Interviewer: The target is a sigma-70 family RNA polymerase sigma factor from Hyphomicrobiales: MIDMSRSGDLQAEIVSLIPALRAFARTFHRNSVDAEDLVQETLTKALANLGQFDPGTRMKSWLFTIMRNTFCTKFRIAKREAPGSKKCVSGSGVELPSQE

The starting nanobody, numbered sequentially along its chain, is: QVQLVESGGGLVQAGDSLRLSCAASGRTSSLKIMAWFRQAPGKEREFVAAIVLSDGSTYYADSVRGRFTISKDNAKNTVNLRMNSLKSEDTAIYYCAAILRPLVGLVGAPEIYYYWGQGTQVTVSS

Where do they meet?

Designer: The binder's CDR3 loop lies against target helices, spanning hydrophobic Val15, Ile18, Leu43 and Leu47 and polar Glu36, Asp37, Gln40 and Glu41. All structures here are predictions, and each outcome comes from comparing computed interfaces, not from measurement.

Interviewer: Take Leu103Phe. This binder leucine packs against the target's Leu43 and Thr44.

Designer: The variant is a poorer predicted binder, with no reliable placement on the target. The rigid ring may not fit where the branched leucine sits.

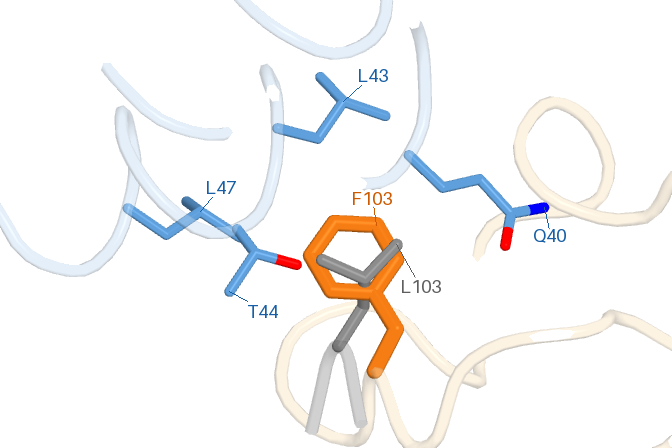
Leu103Phe near target Gln40, Leu43, Thr44 and Leu47, with the old side chain gray, the new one orange and target residues blue. Only one of the repeated predictions is pictured each time, with dashes for its possible hydrogen bonds; a bond that most other predictions lack is treated as absent in the text.

Interviewer: What about Leu106Lys + Ile112Gly? Leu106 touches the target's Gln11, Val15 and Leu47, and Ile112 makes a backbone hydrogen bond to Gln40.

Designer: Predicted affinity decreases sharply, and the binding position becomes uncertain. A charge on a hydrophobic patch could be responsible, as could a loop loosened by glycine.

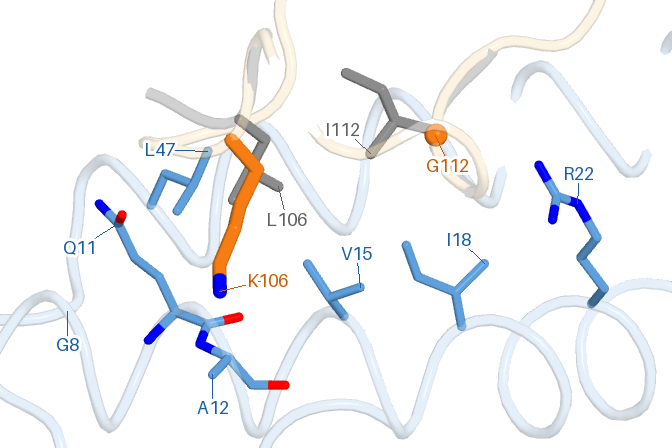
Leu106Lys + Ile112Gly, overlaid on the earlier pose, near target Gln11, Val15, Ile18 and Leu47.

Interviewer: And Gly105Tyr + Tyr114Lys? The glycine grazes target Gln11, while Tyr114 rests on Glu36.

Designer: The calculation disfavors the pair and yields no dependable arrangement. Lysine might seem a natural partner for Glu36, but it replaces a packing ring, and its effect cannot be separated from the added bulk at 105.

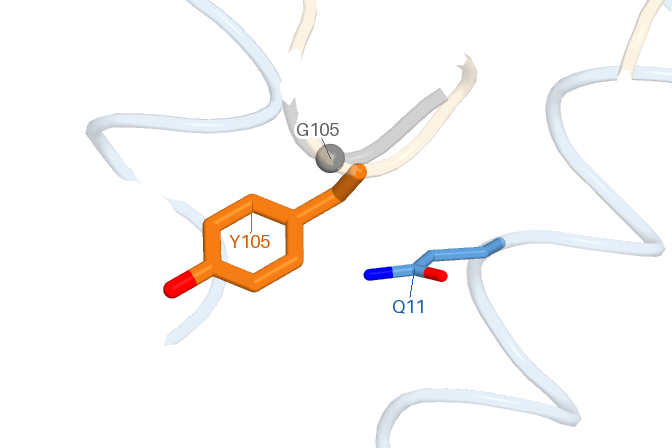
Gly105Tyr beside target Gln11.

Interviewer: Leu100 only brushes the target's Gln40. What does Leu100Ile do?

Designer: Predicted affinity is essentially unchanged, so the starting design remains the incumbent. Isoleucine packs against Asp37 and makes a backbone hydrogen bond to Gln40, apparently without net benefit.

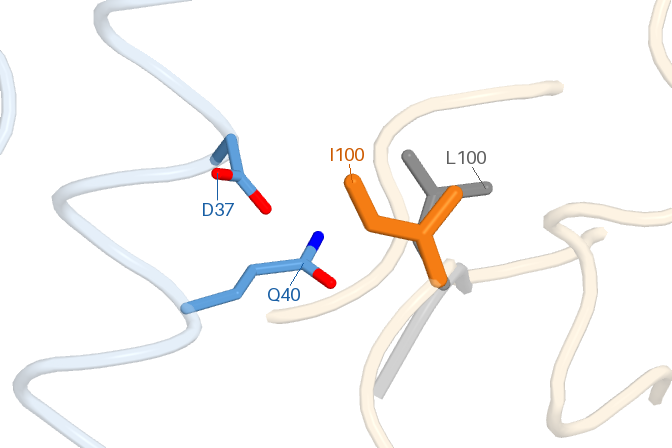
Leu100Ile with target Asp37 and Gln40.

Interviewer: In Ile99Leu + Ile112Val, both old residues meet target Gln40, Ile99 by packing and Ile112 through its backbone hydrogen bond.

Designer: This pair is predicted to stabilize the complex and becomes the incumbent. Val112 keeps the hydrogen bond and gains contact with target Ile18, while Leu99 eases away from Gln40 and binder Leu106 loses its packing on Val15. The smaller valine may seat the loop better, though neither change is tested alone.

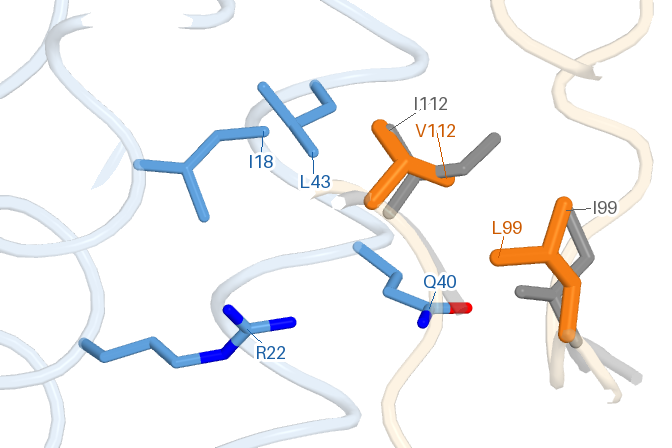
Ile99Leu + Ile112Val among target Ile18, Arg22, Gln40 and Leu43.

Interviewer: Binder Tyr114 now hydrogen-bonds to Ser32 as well as lying on Glu36. How does Tyr114Asp fare?

Designer: It is predicted to bind far worse, with no trustworthy docking. Aspartate removes the ring and probably puts a negative charge beside the target's Glu36.

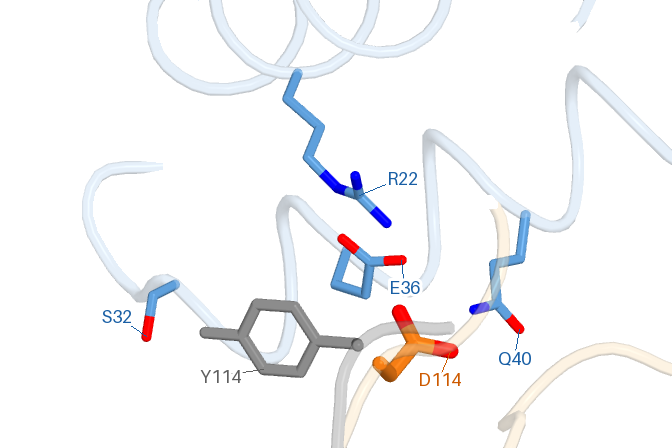
Tyr114Asp, overlaid on the earlier pose, near target Arg22, Ser32, Glu36 and Gln40.

Interviewer: Consider Gly105Gln, at the glycine that skims target Gln11.

Designer: Predicted affinity increases, and the change is carried forward. Glutamine packs against target Leu47. Its flexible stem probably supplies surface that glycine lacks, while its amide suits the polar neighborhood of Gln11.

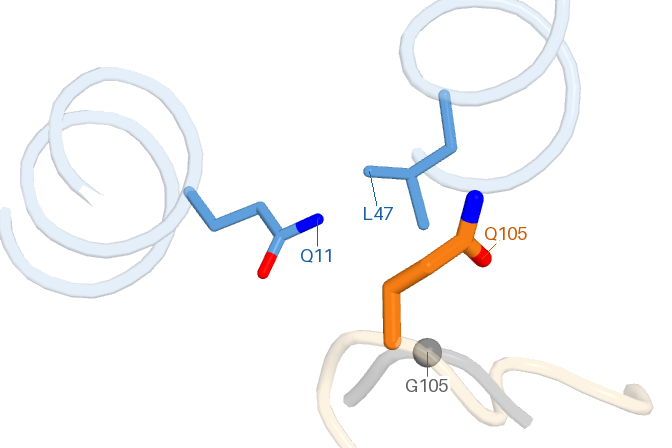
Gly105Gln with target Gln11 and Leu47.

Interviewer: What of Leu100Tyr + Val104Ile + Val107Ile + Ala109Trp? Here Leu100 has a backbone hydrogen bond to target Gln40, Ala109 touches Val15, and neither valine makes lasting contact.

Designer: The result is a better predicted binder and the new incumbent. Trp109 covers both Ala12 and Val15, Tyr100 only grazes Gln40, and the isoleucines still have no consistent partner. Broader hydrophobic coverage by tryptophan is a plausible reason, but the gain belongs to the set.

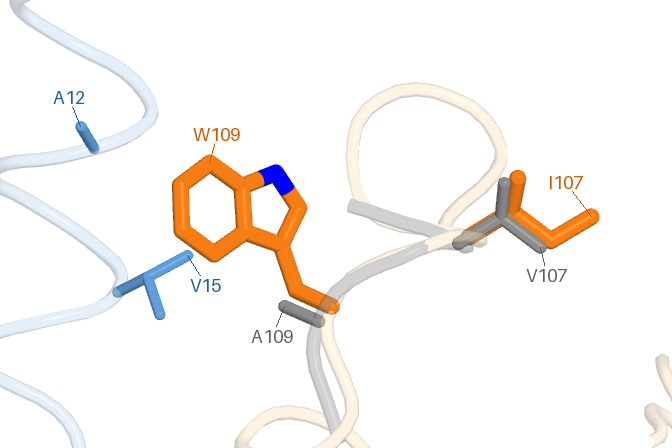
Ala109Trp and Val107Ile, with target Ala12 and Val15.

Interviewer: Leu103 now nestles against target Gln40, Leu43 and Thr44. What happens with Leu103Tyr?

Designer: It is strongly disfavored by the calculation. Tyrosine hydrogen-bonds to Gln40 and touches Leu43 and Leu47, but loses Thr44. Together with the phenylalanine result, this suggests the spot suits leucine's shape better than an aromatic ring.

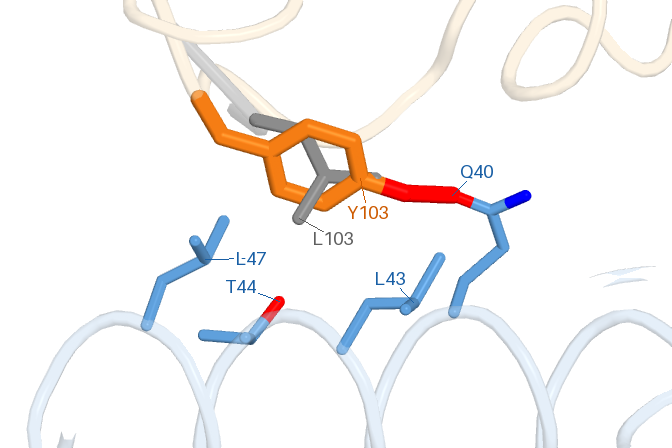
Leu103Tyr among target Gln40, Leu43, Thr44 and Leu47.

Interviewer: And Arg101Lys? The arginine forms salt bridges with target Asp37 and Glu41, packs on Gln40 and Glu41, makes a backbone hydrogen bond to Gln40, and lies near the like-charged Lys74.

Designer: The two are predicted to bind about equally, and arginine stays. Lysine retains only the packing. Perhaps relief from Lys74 offsets the lost bonds, or exposed salt bridges contribute little here.

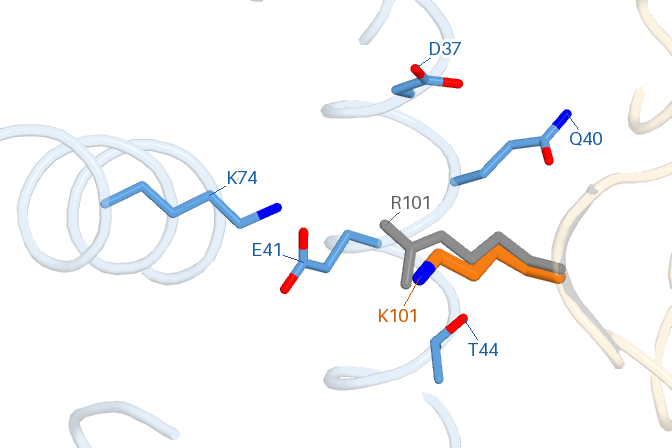
Arg101Lys near target Asp37, Gln40, Glu41 and Lys74.

Interviewer: Leu99Met + Tyr115His alters residues that lightly touch the target's Gln40 and Val33, respectively.

Designer: That step is predicted to destabilize the complex. Methionine still skims Gln40, and histidine has no persistent contact. Such small differences do not explain the loss.

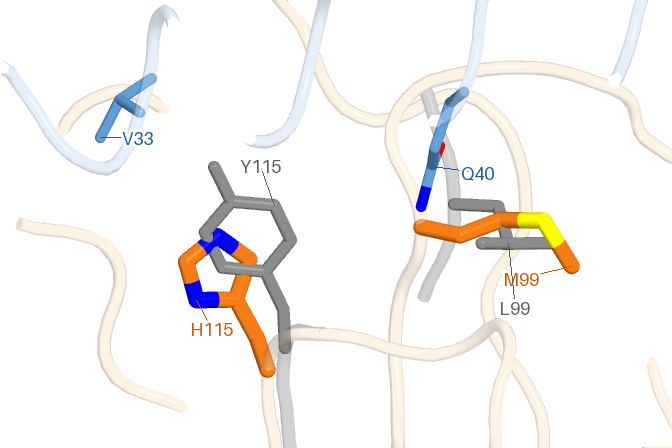
Leu99Met + Tyr115His with target Val33 and Gln40.

Interviewer: How about Leu99Glu + Tyr100Leu + Gln105Ile + Trp109Ser? Leu99 and Tyr100 brush target Gln40, Gln105 now hydrogen-bonds to Gln11 while packing on Leu47, and Trp109 covers Ala12 and Val15.

Designer: This is a much poorer predicted binder, and its position on the target is unresolved. Losing the large ring, losing the amide and adding a negative charge near an acidic stretch could each contribute.

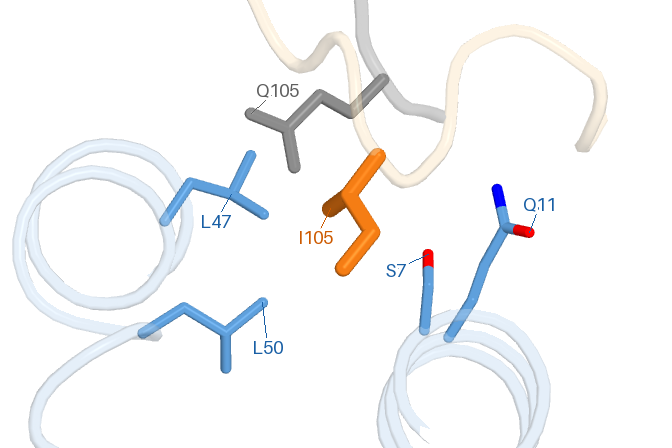
Gln105Ile near target Ser7, Gln11, Leu47 and Leu50.

Interviewer: Binder Tyr113 makes only glancing contact with Arg22. What does Tyr113Phe do?

Designer: The calculation is about neutral, so the incumbent stands. Phenylalanine touches target Arg22 just as lightly, suggesting that the hydroxyl matters little.

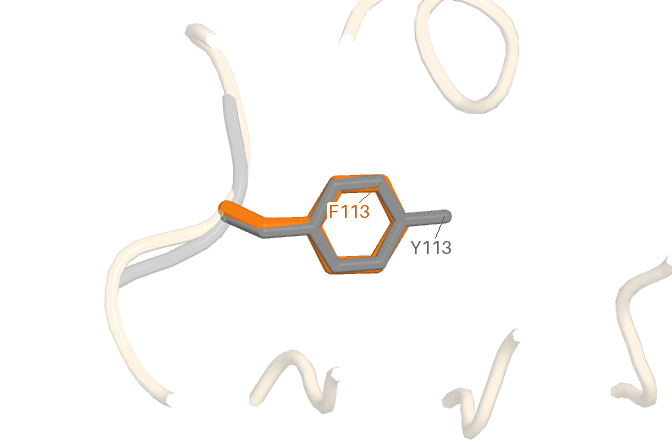
Tyr113Phe, with no target residue near enough to be drawn.

Interviewer: Take Tyr100Leu + Gln105Ile + Trp109Val + Val112Ile. On the target, Tyr100 grazes Gln40, Gln105 engages Gln11 and Leu47, Trp109 spans Ala12 and Val15, and Val112 meets Ile18.

Designer: Predicted affinity decreases steeply. Leu100 gains packing on Glu36 and Gln40, and both it and Ile112 make backbone hydrogen bonds to Gln40. But Ile105 touches Gln11 and Leu47 without a hydrogen bond, Val109 reaches only Val15, Ile112 loses Ile18, and binder Leu106 loses Gln11. The combined losses along that helix probably outweigh the gains.

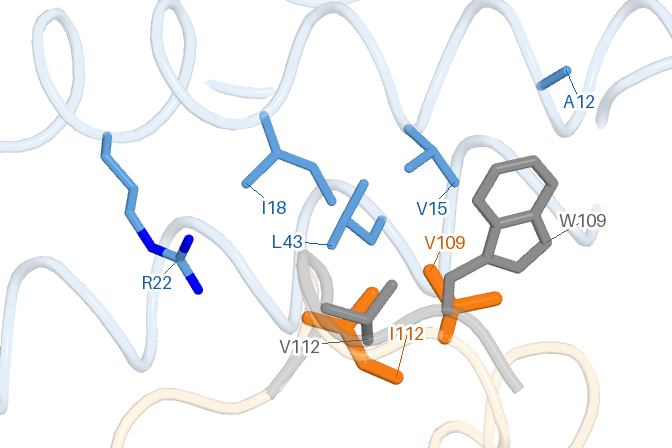
Val112Ile and Trp109Val near target Ala12, Val15, Ile18 and Leu43.

Interviewer: What about Leu106Tyr, where the incumbent's leucine sits against target Gln11, Val15 and Leu47?

Designer: It is predicted to destabilize the complex severely, and no convincing bound arrangement emerges. Tyrosine may be too long and too polar at its tip for this hydrophobic spot.

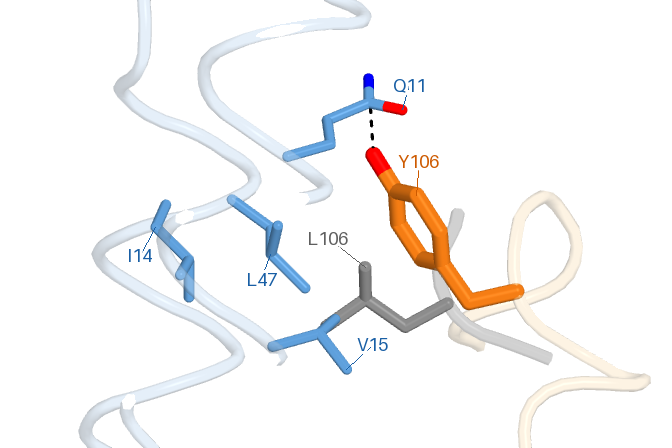
Leu106Tyr among target Gln11, Ile14, Val15 and Leu47.

Interviewer: And Leu99Tyr, at the leucine that just reaches target Gln40?

Designer: The variant is predicted to bind much worse, although tyrosine packs more fully on Gln40. The contacts do not account for that, though the ring might disturb the base of CDR3.

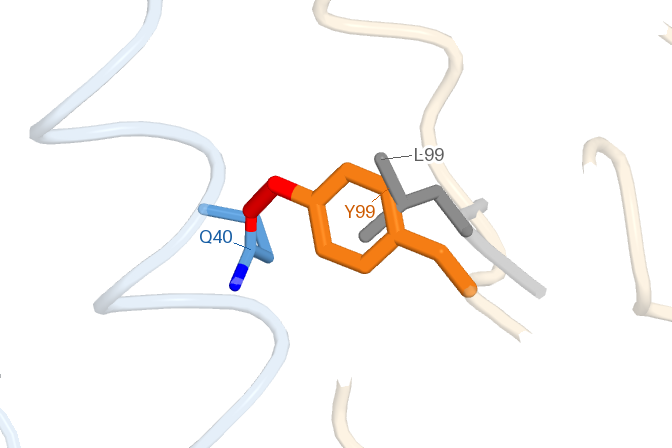
Leu99Tyr beside target Gln40.

Interviewer: Which design comes out best overall?

Designer: The one carrying Ile99Leu + Leu100Tyr + Val104Ile + Gly105Gln + Val107Ile + Ala109Trp + Ile112Val. It is predicted to bind far better than the start, with a confidently modelled interface.

Its sequence is: QVQLVESGGGLVQAGDSLRLSCAASGRTSSLKIMAWFRQAPGKEREFVAAIVLSDGSTYYADSVRGRFTISKDNAKNTVNLRMNSLKSEDTAIYYCAALYRPLIQLIGWPEVYYYWGQGTQVTVSS

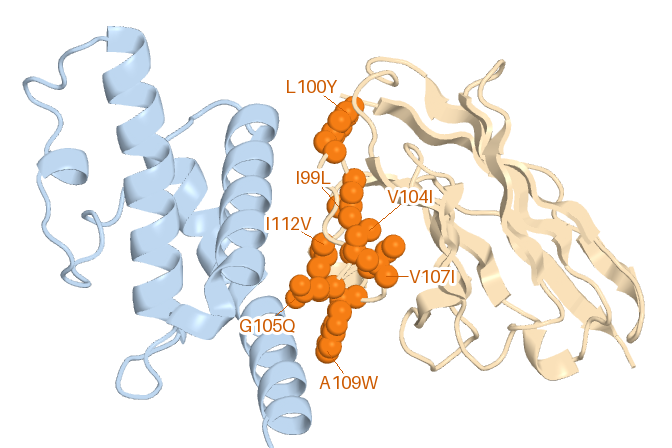
The whole final complex, with the target pale blue, the binder pale orange and side chains that differ from the start as orange spheres.

Interviewer: So what does this target want from a binder?

Designer: The predictions favor a CDR3 that fits its hydrophobic patches closely. That means leucine at binder position 103 against Leu43 and Thr44, leucine at 106 against Val15 and Leu47, and glutamine at 105 between Gln11 and Leu47. Tryptophan at 109 over Ala12 and Val15 and valine at 112 against Ile18 also feature, though each is supported only in combination.

On the acidic side, they favor tyrosine at 114 against Glu36 and accept arginine or lysine at 101. Binder Glu111 touches Val15 and makes a backbone hydrogen bond to Arg22, but is never varied. The predictions argue against aromatic rings at 103, tyrosine at 99 or 106, and aspartate at 114, even where a larger side chain offers new contacts.